Designing a minibinder against a tautomerase-like protein

The target is the Tautomerase cis-CaaD-like domain-containing protein from Agaricineae.

Target sequence: MSSPWPSEVQDCFVSIKPDLESDFTPAAYNKLLNTLFPVNTPYTVFPQVHRHEDHILPSARTTFTVYYKKSPVFLLDLHSQANLARTSAREVADEHVRTHIRDLLPYCPLPKLHAISAFGTRLAFYTVTPGPGSAILPAKATPSEFPTTGVTPADWWDGDLLEEDGASRLQEAVKEIRTQCENL

Starting binder sequence: GFRRLYEYLKSLNEEEQREVIFEFLERFAEKYGIDEDEAENSAELFFEAGYTLEEIVKILKFLVDMYEN

Predicted starting complex, target first:
Amino acid sequence: MSSPWPSEVQDCFVSIKPDLESDFTPAAYNKLLNTLFPVNTPYTVFPQVHRHEDHILPSARTTFTVYYKKSPVFLLDLHSQANLARTSAREVADEHVRTHIRDLLPYCPLPKLHAISAFGTRLAFYTVTPGPGSAILPAKATPSEFPTTGVTPADWWDGDLLEEDGASRLQEAVKEIRTQCENL
Amino acid sequence: GFRRLYEYLKSLNEEEQREVIFEFLERFAEKYGIDEDEAENSAELFFEAGYTLEEIVKILKFLVDMYEN
């Protein structure tokens, strides 16, 4: 009753053993996204693996793009949860999701493109309004004039998929996306 | 069509399914000039991320639709 997700999704995430080097989180996210955007609808959950990452994020990176018919309407970049604690990893992840957004934005038919950067179950929510002068929110962090401890702050990943708040935020984003797609 | 591909894949074991899907993606990449490494990465992802046959076939159909209208 207290689970925000169907048991087959919840079980995929709770069976993840954080002390393993293998990152099986892509399978859990595939299950989640195909539950939110079912296979028997006009939505397609399209995965990509990027293997030639720089040294800072050495493991393969999985990205998911959701298409409504042929148009991109949502995206999620996935990284291993172990990397969230490292400022340099957060900076690379931040640049990756912003690049992913910029690549898709010209093709997004919605008044707002939602994107997520994830370290395991920890979620950072990004949005952008297509059009001239569009800016991705949150704005890119700039180095402080003081000693820098919070460039690309960890608390941007302030939602946990398995907690009520993080799940509700994802569910609300998906509901908005599906409503906007139905109005096209 | 893709319904026939789906039924054929259902008749195969996992190793055979993998081989058929890899061959499909290789032929697709050759036909449309797509990088072979990208096709291989996509095929590997399907099995690493636990995609169902229905999901895989939908993605294959999506790719064909995107490239062939």

All structures and outcomes here are computed predictions, and none has been tested by experiment.

1. Does editing binder glutamate 48 to lysine, alanine 49 to glycine, phenylalanine 62 to valine and methionine 66 to glutamine improve recognition of the target? Result: No, predicted recognition worsens greatly, and the starting design remains the baseline. In that design, Ala49 in helix 3 touches target Ala27, while in helix 4 Phe62 rests against target Thr44, Phe46 and Tyr67, and Met66 against target Lys70. The candidate cannot be placed reliably on the target. Lost hydrophobic surface is a plausible cause, but no single edit can be blamed.

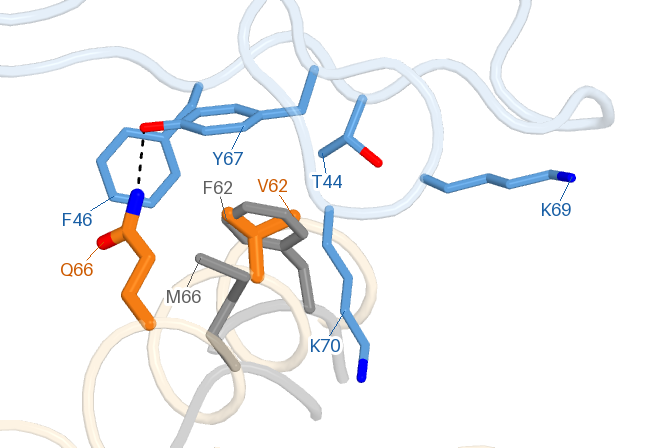
Phenylalanine 62 to valine and methionine 66 to glutamine, with old side chains gray, new ones orange, and target residues including Phe46, Tyr67 and Lys70 blue. The close-ups each come from a single predicted structure, whose polar contacts are dashed; a bond that most other predictions lack is treated as absent in the text.

2. How does editing binder lysine 58 to proline affect affinity for the target? Result: Predicted affinity decreases. Lys58 reaches from helix 4 to hydrogen bond with the target backbone at Val39, Thr41 and Tyr43. Proline makes no lasting contact, although binder Glu55 gains a salt bridge to target Lys31. Proline cannot donate hydrogen bonds and tends to distort helices, and either property could explain the decline.

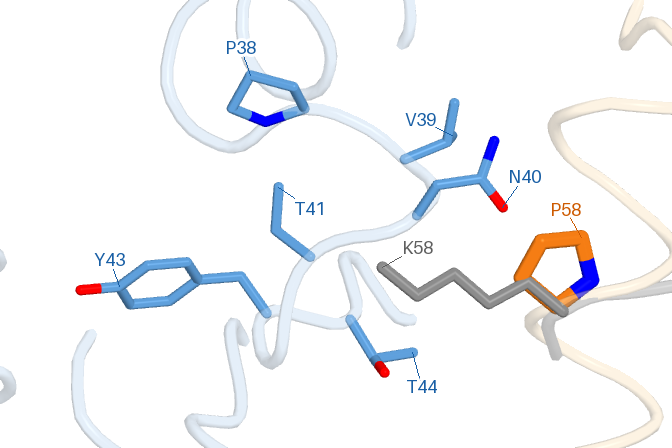
Lysine 58 to proline, beside target Val39, Thr41 and Tyr43.

3. Assume binder glutamate 48 is changed to aspartate, alanine 49 to isoleucine, glutamate 54 to asparagine and methionine 66 to glutamine. Is binding predicted to drop? Result: No, it is predicted to stay about level, and the baseline stands. Ile49 extends beyond alanine's contact with target Ala27 to reach Pro26, Asn30, Pro47 and Phe64. However, hydrogen bonds from binder Asn41 to target Arg51 and from binder Glu55 to target Asn30 disappear. Gains and losses among these edits may cancel.

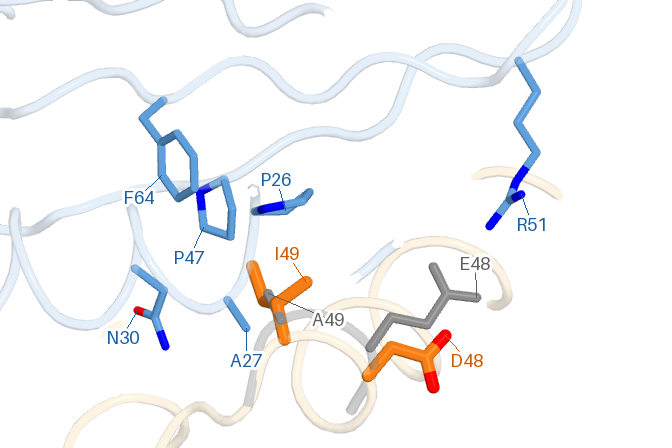
Alanine 49 to isoleucine and glutamate 48 to aspartate, near target Pro26, Asn30, Pro47, Arg51 and Phe64.

4. What verdict would you give editing binder alanine 49 to leucine? Result: Favourable; predicted binding goes up, and this candidate becomes the baseline. Where alanine touches only target Ala27, leucine nestles against target Pro26, Asn30, Pro47 and Phe64, and its backbone hydrogen bonds to Asn30. The larger side chain probably fills this mostly hydrophobic patch better. The same hydrogen bonds are lost as in candidate 3, so that candidate's lack of gain may reflect isoleucine's shape or its accompanying edits.

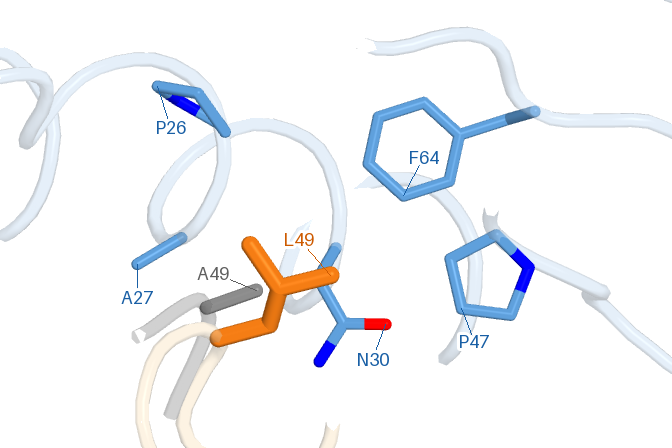
Alanine 49 to leucine, among target Pro26, Ala27, Asn30, Pro47 and Phe64.

5. Is the target better recognized after editing binder glutamate 48 to aspartate, tyrosine 51 to arginine, glutamate 55 to histidine and asparagine 69 to aspartate? Result: No, modelled recognition is much poorer. The binder's loop residue Tyr51 lies against target Asn30 and Pro47 and hydrogen bonds to Asn30 and the Val45 backbone, whereas arginine only grazes Asn30. The shorter Asp48 loses a salt bridge to target Arg51. His55 gains hydrogen bonds to target Asn34 and the Val45 backbone, apparently too little to compensate.

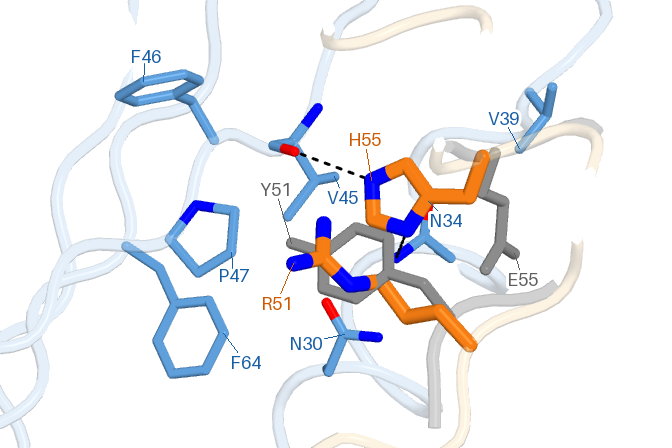
Glutamate 55 to histidine and tyrosine 51 to arginine, near target Asn30, Asn34, Val45 and Pro47.

6. What happens to affinity on editing binder leucine 45 to glutamine, phenylalanine 46 to histidine, glutamate 54 to phenylalanine and phenylalanine 62 to tyrosine? Result: Computed affinity falls sharply. In the baseline, binder Leu45, Phe46 and Phe62 cover parts of the target strand running from Thr44 to Val49, and binder Glu54 touches target Val39. Making the strand's partners more polar may weaken that packing, but without a dependable model of the new complex the cause stays uncertain.

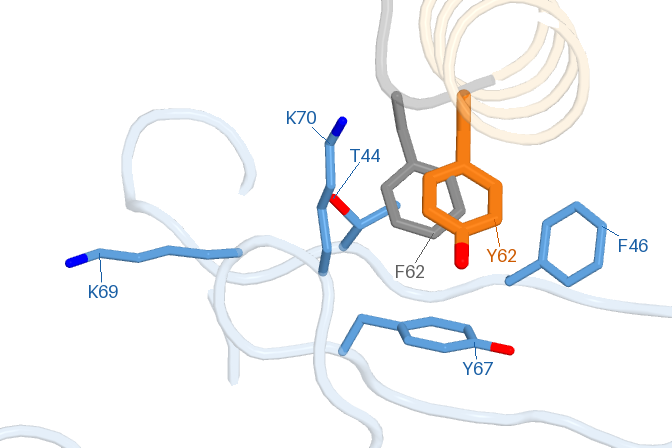
Phenylalanine 62 to tyrosine, with target Thr44, Phe46 and Tyr67.

7. Suppose binder leucine 45 is changed to glutamate, glutamate 54 to arginine, lysine 58 to histidine and isoleucine 59 to leucine. Is binding expected to fall? Result: No, it is expected to hold roughly steady, and the edits are not kept. Glu45 retains leucine's contact with target Val49 but loses Pro47 and Gln48. Arg54 still touches target Val39, and Leu59 target Phe46. His58 keeps the hydrogen bond to the target's Tyr43 backbone and adds one to Thr44, which may explain why it is tolerated where proline is not.

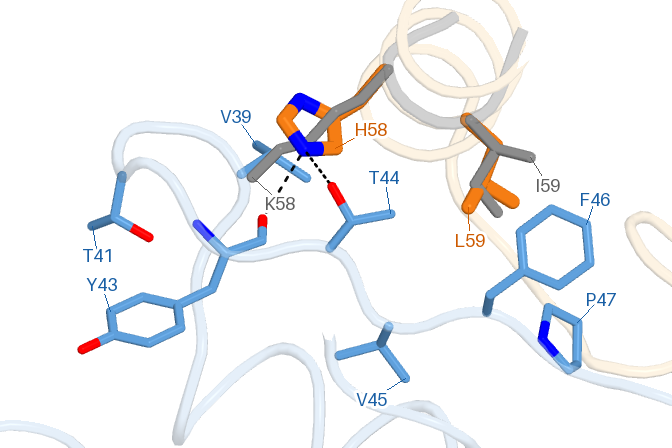
Lysine 58 to histidine and isoleucine 59 to leucine, near target Val39, Tyr43, Thr44 and Phe46.

8. How would you judge editing binder phenylalanine 62 to histidine and leucine 63 to phenylalanine? Result: Strongly unfavourable; predicted binding goes far down. Both original helix 4 residues press on target Phe46. Phe63 still does, but His62 touches only target Thr44 and Tyr67. The smaller, more polar ring probably covers this aromatic patch poorly, although extra bulk at position 63 could also contribute.

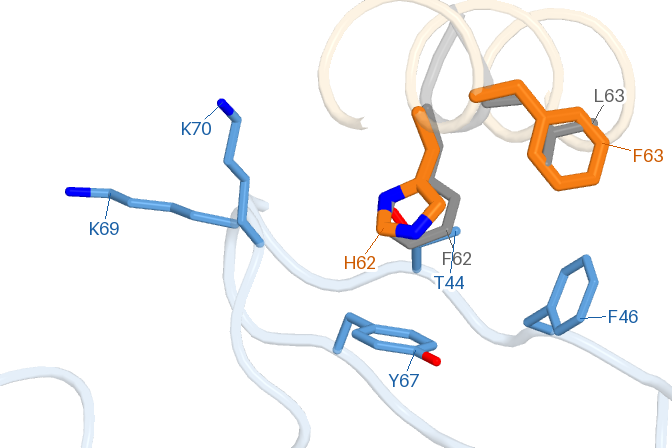
Phenylalanine 62 to histidine and leucine 63 to phenylalanine, with target Thr44, Phe46 and Tyr67.

9. Does editing binder leucine 45 to tyrosine and phenylalanine 46 to serine confer better recognition? Result: No, predicted recognition worsens. Tyr45 keeps contact with target Val49 and hydrogen bonds to target Thr62, but gives up target Pro47 and Gln48. Ser46 hardly reaches Pro47, on which the phenylalanine rests in the baseline. Uncovering that proline may cost more than the new hydrogen bond returns.

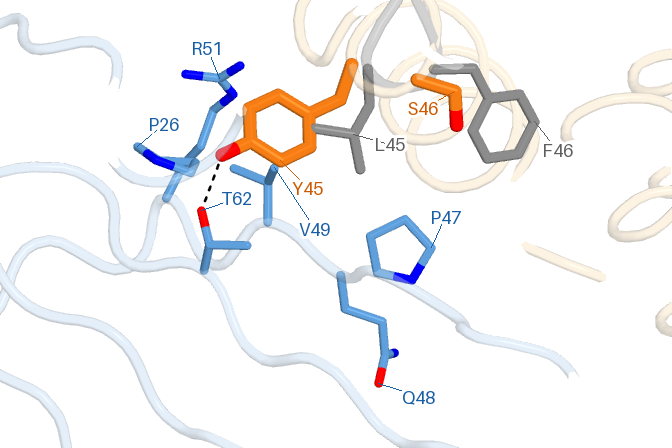
Leucine 45 to tyrosine and phenylalanine 46 to serine, near target Pro47, Val49 and Thr62.

10. What effect does editing binder serine 42 to leucine and glycine 50 to glutamine have on affinity? Result: Predicted affinity increases greatly, and both edits enter the baseline. Ser42 in helix 3 has no persistent partner, whereas leucine reaches target Phe46 and Pro47. In the loop, Gly50 merely brushes target Asn30, while glutamine settles against target Ala27. Added hydrophobic cover on the target strand is a likely reason, though neither edit is tested alone.

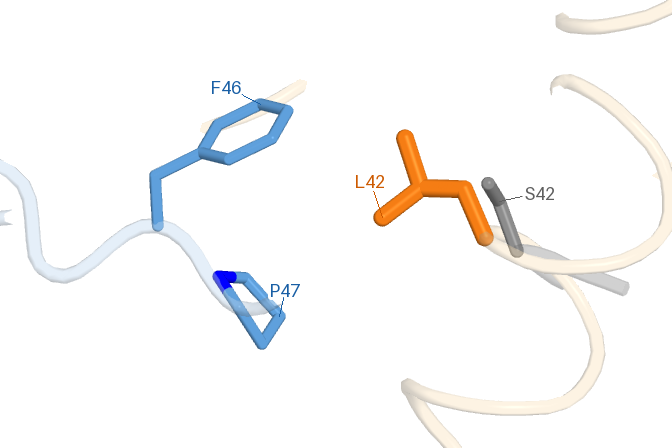
Serine 42 to leucine, beside target Phe46 and Pro47.

11. If binder glutamate 44 is changed to aspartate, is binding predicted to drop? Result: No, it is predicted to stay about level, so glutamate remains. Neither side chain at this helix 3 position engages the target consistently, and shortening it while keeping its charge seems to matter little.

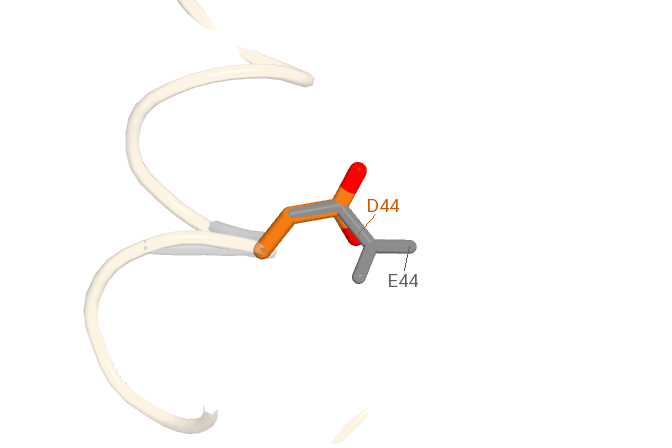
Glutamate 44 to aspartate, with no target residue near enough to draw.

12. What is your verdict on editing binder glutamate 55 to threonine and lysine 58 to glutamate? Result: Unfavourable; modelled binding drops steeply. Thr55 keeps contact with target Val39 but loses Asn34. Glu58 hydrogen bonds to the target's Asn40 backbone in place of lysine's bonds to Val39, Thr41 and Tyr43. Backbone carbonyl oxygens suit a positively charged donor and repel a carboxylate, so the charge reversal is a plausible cause, though it is not isolated.

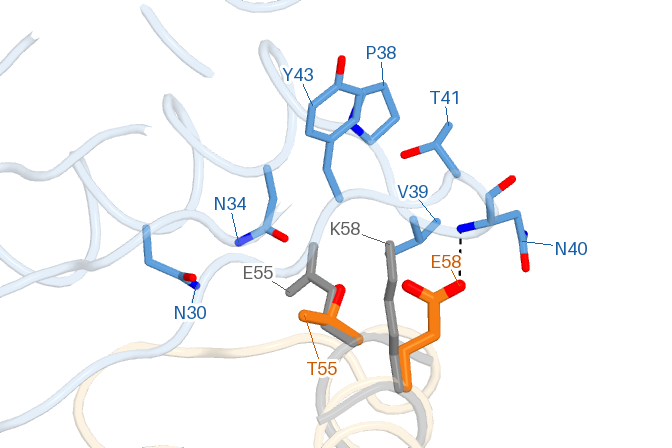
Lysine 58 to glutamate and glutamate 55 to threonine, near target Asn34, Val39, Asn40 and Tyr43.

13. Does recognition improve on editing binder glutamine 50 to glutamate, glutamate 55 to lysine, lysine 58 to glutamate and aspartate 65 to asparagine? Result: No, it is predicted to be far worse. Glu50 lets go of target Ala27, while Asn65 preserves the backbone hydrogen bond to target Lys70. Glu58 again trades lysine's bonds for one to target Asn40. Lys55 bonds to target Asn34, suggesting that a lysine one helical turn away cannot substitute for Lys58.

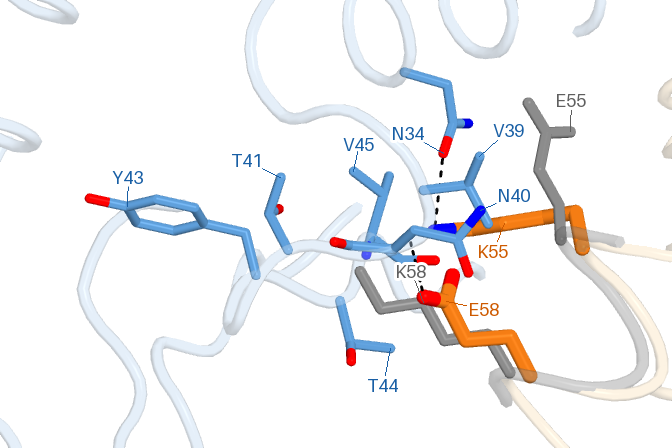
Lysine 58 to glutamate and glutamate 55 to lysine, with target Asn34, Val39, Asn40 and Tyr43.

14. How does affinity respond to editing binder lysine 58 to arginine and phenylalanine 62 to valine? Result: Computed affinity decreases. Arginine, another positive donor, preserves the bonds to the target backbone at Val39, Thr41 and Tyr43. Val62 reaches target Thr44 but no longer Phe46 or Tyr67, and binder Asp65 loses its bond to target Lys70. The missing aromatic ring therefore looks the likelier cause.

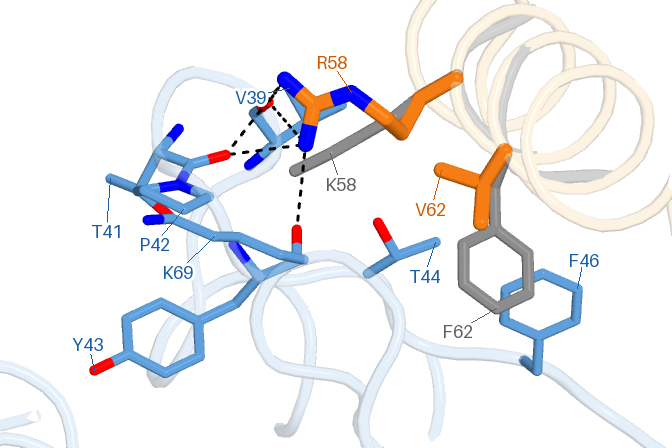
Lysine 58 to arginine and phenylalanine 62 to valine, near target Val39, Tyr43, Thr44 and Phe46.

15. Assume binder glutamine 50 is changed to glutamate, tyrosine 51 to tryptophan, isoleucine 59 to phenylalanine and leucine 63 to methionine. Is binding predicted to weaken? Result: Yes, a large drop is predicted. Glu50 still touches target Ala27, but Trp51 lacks tyrosine's hydrogen bond to the target's Val45 backbone. Phe59 spreads from target Phe46 onto Pro47, while binder Leu42 loses both and Met63 disengages from the target. The larger rings may crowd out their neighbours.

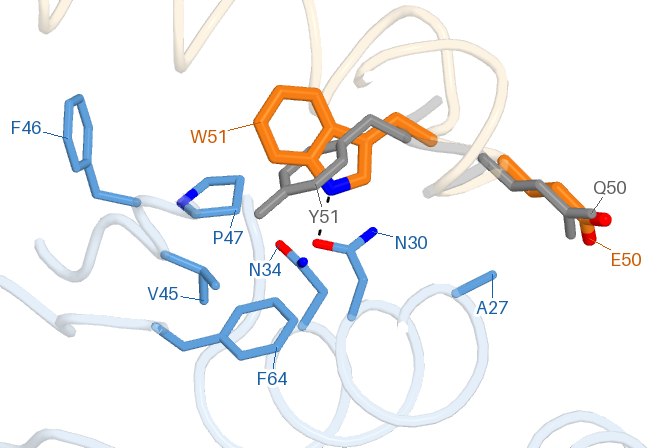
Tyrosine 51 to tryptophan and glutamine 50 to glutamate, with target Ala27, Asn30, Val45 and Pro47.

16. How would you rate editing binder methionine 66 to isoleucine? Result: Neutral; predicted binding is essentially flat, and methionine stays. Both side chains lean on target Lys70 from helix 4, so either nonpolar shape appears adequate against lysine's hydrocarbon stem.

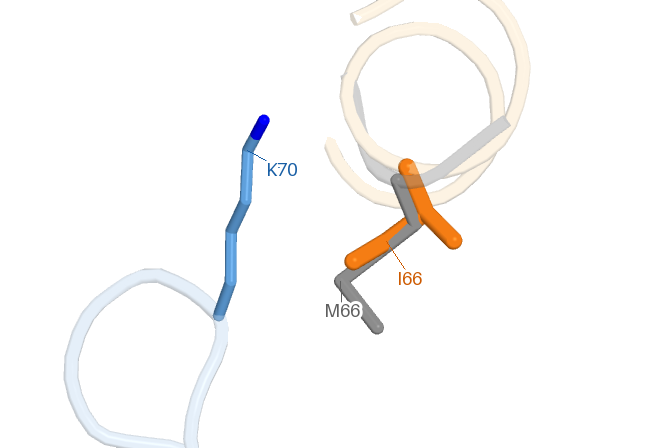
Methionine 66 to isoleucine, beside target Lys70.

17. Does editing binder leucine 45 to aspartate, phenylalanine 46 to methionine, glutamate 54 to alanine and isoleucine 59 to valine improve recognition? Result: Yes, predicted recognition improves, and all these edits join the baseline. Asp45 gives up target Pro47 but gains a hydrogen bond to the target's Val49 backbone and a salt bridge to Arg51. Met46 and Ala54 only skim target Pro47 and Val39, respectively, while Val59 stays on target Phe46. Binder Leu49 also gains target Val49 and Thr62. The new polar bonds may drive the gain, with binder Leu42 still covering Pro47, but the edits are not separated.

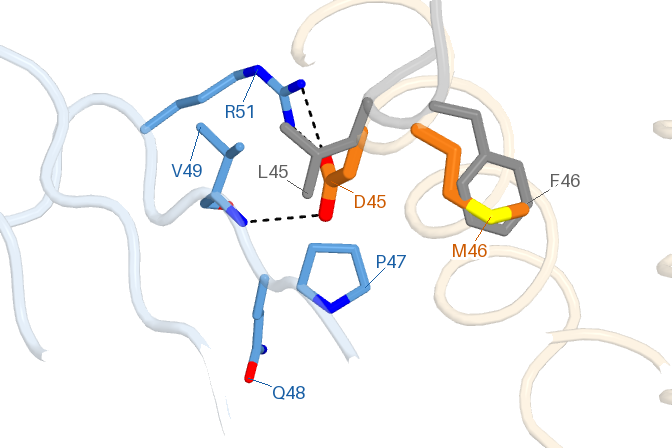
Leucine 45 to aspartate and phenylalanine 46 to methionine, near target Pro47, Gln48, Val49 and Arg51.

18. What does editing binder glutamate 55 to isoleucine and methionine 66 to alanine do to affinity? Result: Predicted affinity decreases greatly. Ile55 still meets target Asn34 and Val39 but cannot keep glutamate's hydrogen bond to target Asn30. Ala66 scarcely reaches target Lys70, which also loses its bond to the backbone of binder Asn69. Because candidate 4 improves despite losing the Asn30 bond, the loosening around Lys70 may matter more.

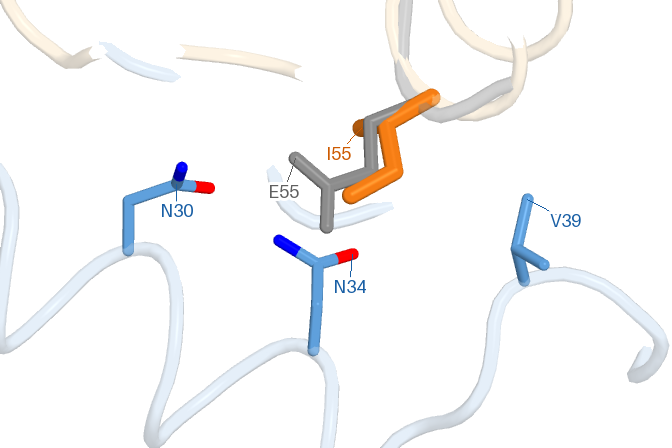
Glutamate 55 to isoleucine, with target Asn30, Asn34 and Val39.

The best design overall is candidate 17, which is predicted to bind far better than the start through a confidently modelled interface. Its edits leave the binder with Leu42, Asp45, Met46, Leu49, Gln50, Ala54 and Val59.

Final binder sequence: GFRRLYEYLKSLNEEEQREVIFEFLERFAEKYGIDEDEAENLAEDMFELQYTLAEIVKVLKFLVDMYEN

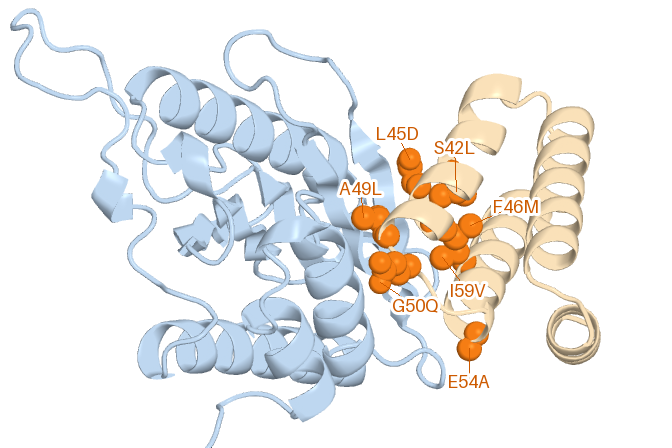
The final complex, with the target pale blue, the binder pale orange and side chains that differ from the start as orange spheres.

The predictions favour a binder that covers the target's hydrophobic strand surface. Leu49, the only edit shown to help on its own, fills the patch around target Pro26, Pro47 and Phe64. Leu42, introduced together with Gln50, covers target Phe46 and Pro47. Phenylalanine at binder position 62 spans target Thr44, Phe46 and Tyr67, supported by aliphatic side chains at 59 and 63.

Around this core, they favour a hydrogen bond donor such as lysine at binder position 58 for the target backbone from Val39 to Tyr43, tyrosine at 51 for target Val45, and acidic residues at 45 and 48 for target Arg51. Glutamate suits position 55 near target Asn30, and a sizeable nonpolar side chain suits 66 against target Lys70.

The predictions argue against proline or glutamate at binder position 58, smaller or more polar residues at 62, larger rings at 51, 59 and 63, and isoleucine at 55 paired with alanine at 66. Except for proline, these cautions come from combined edits, so each residue's share remains an inference.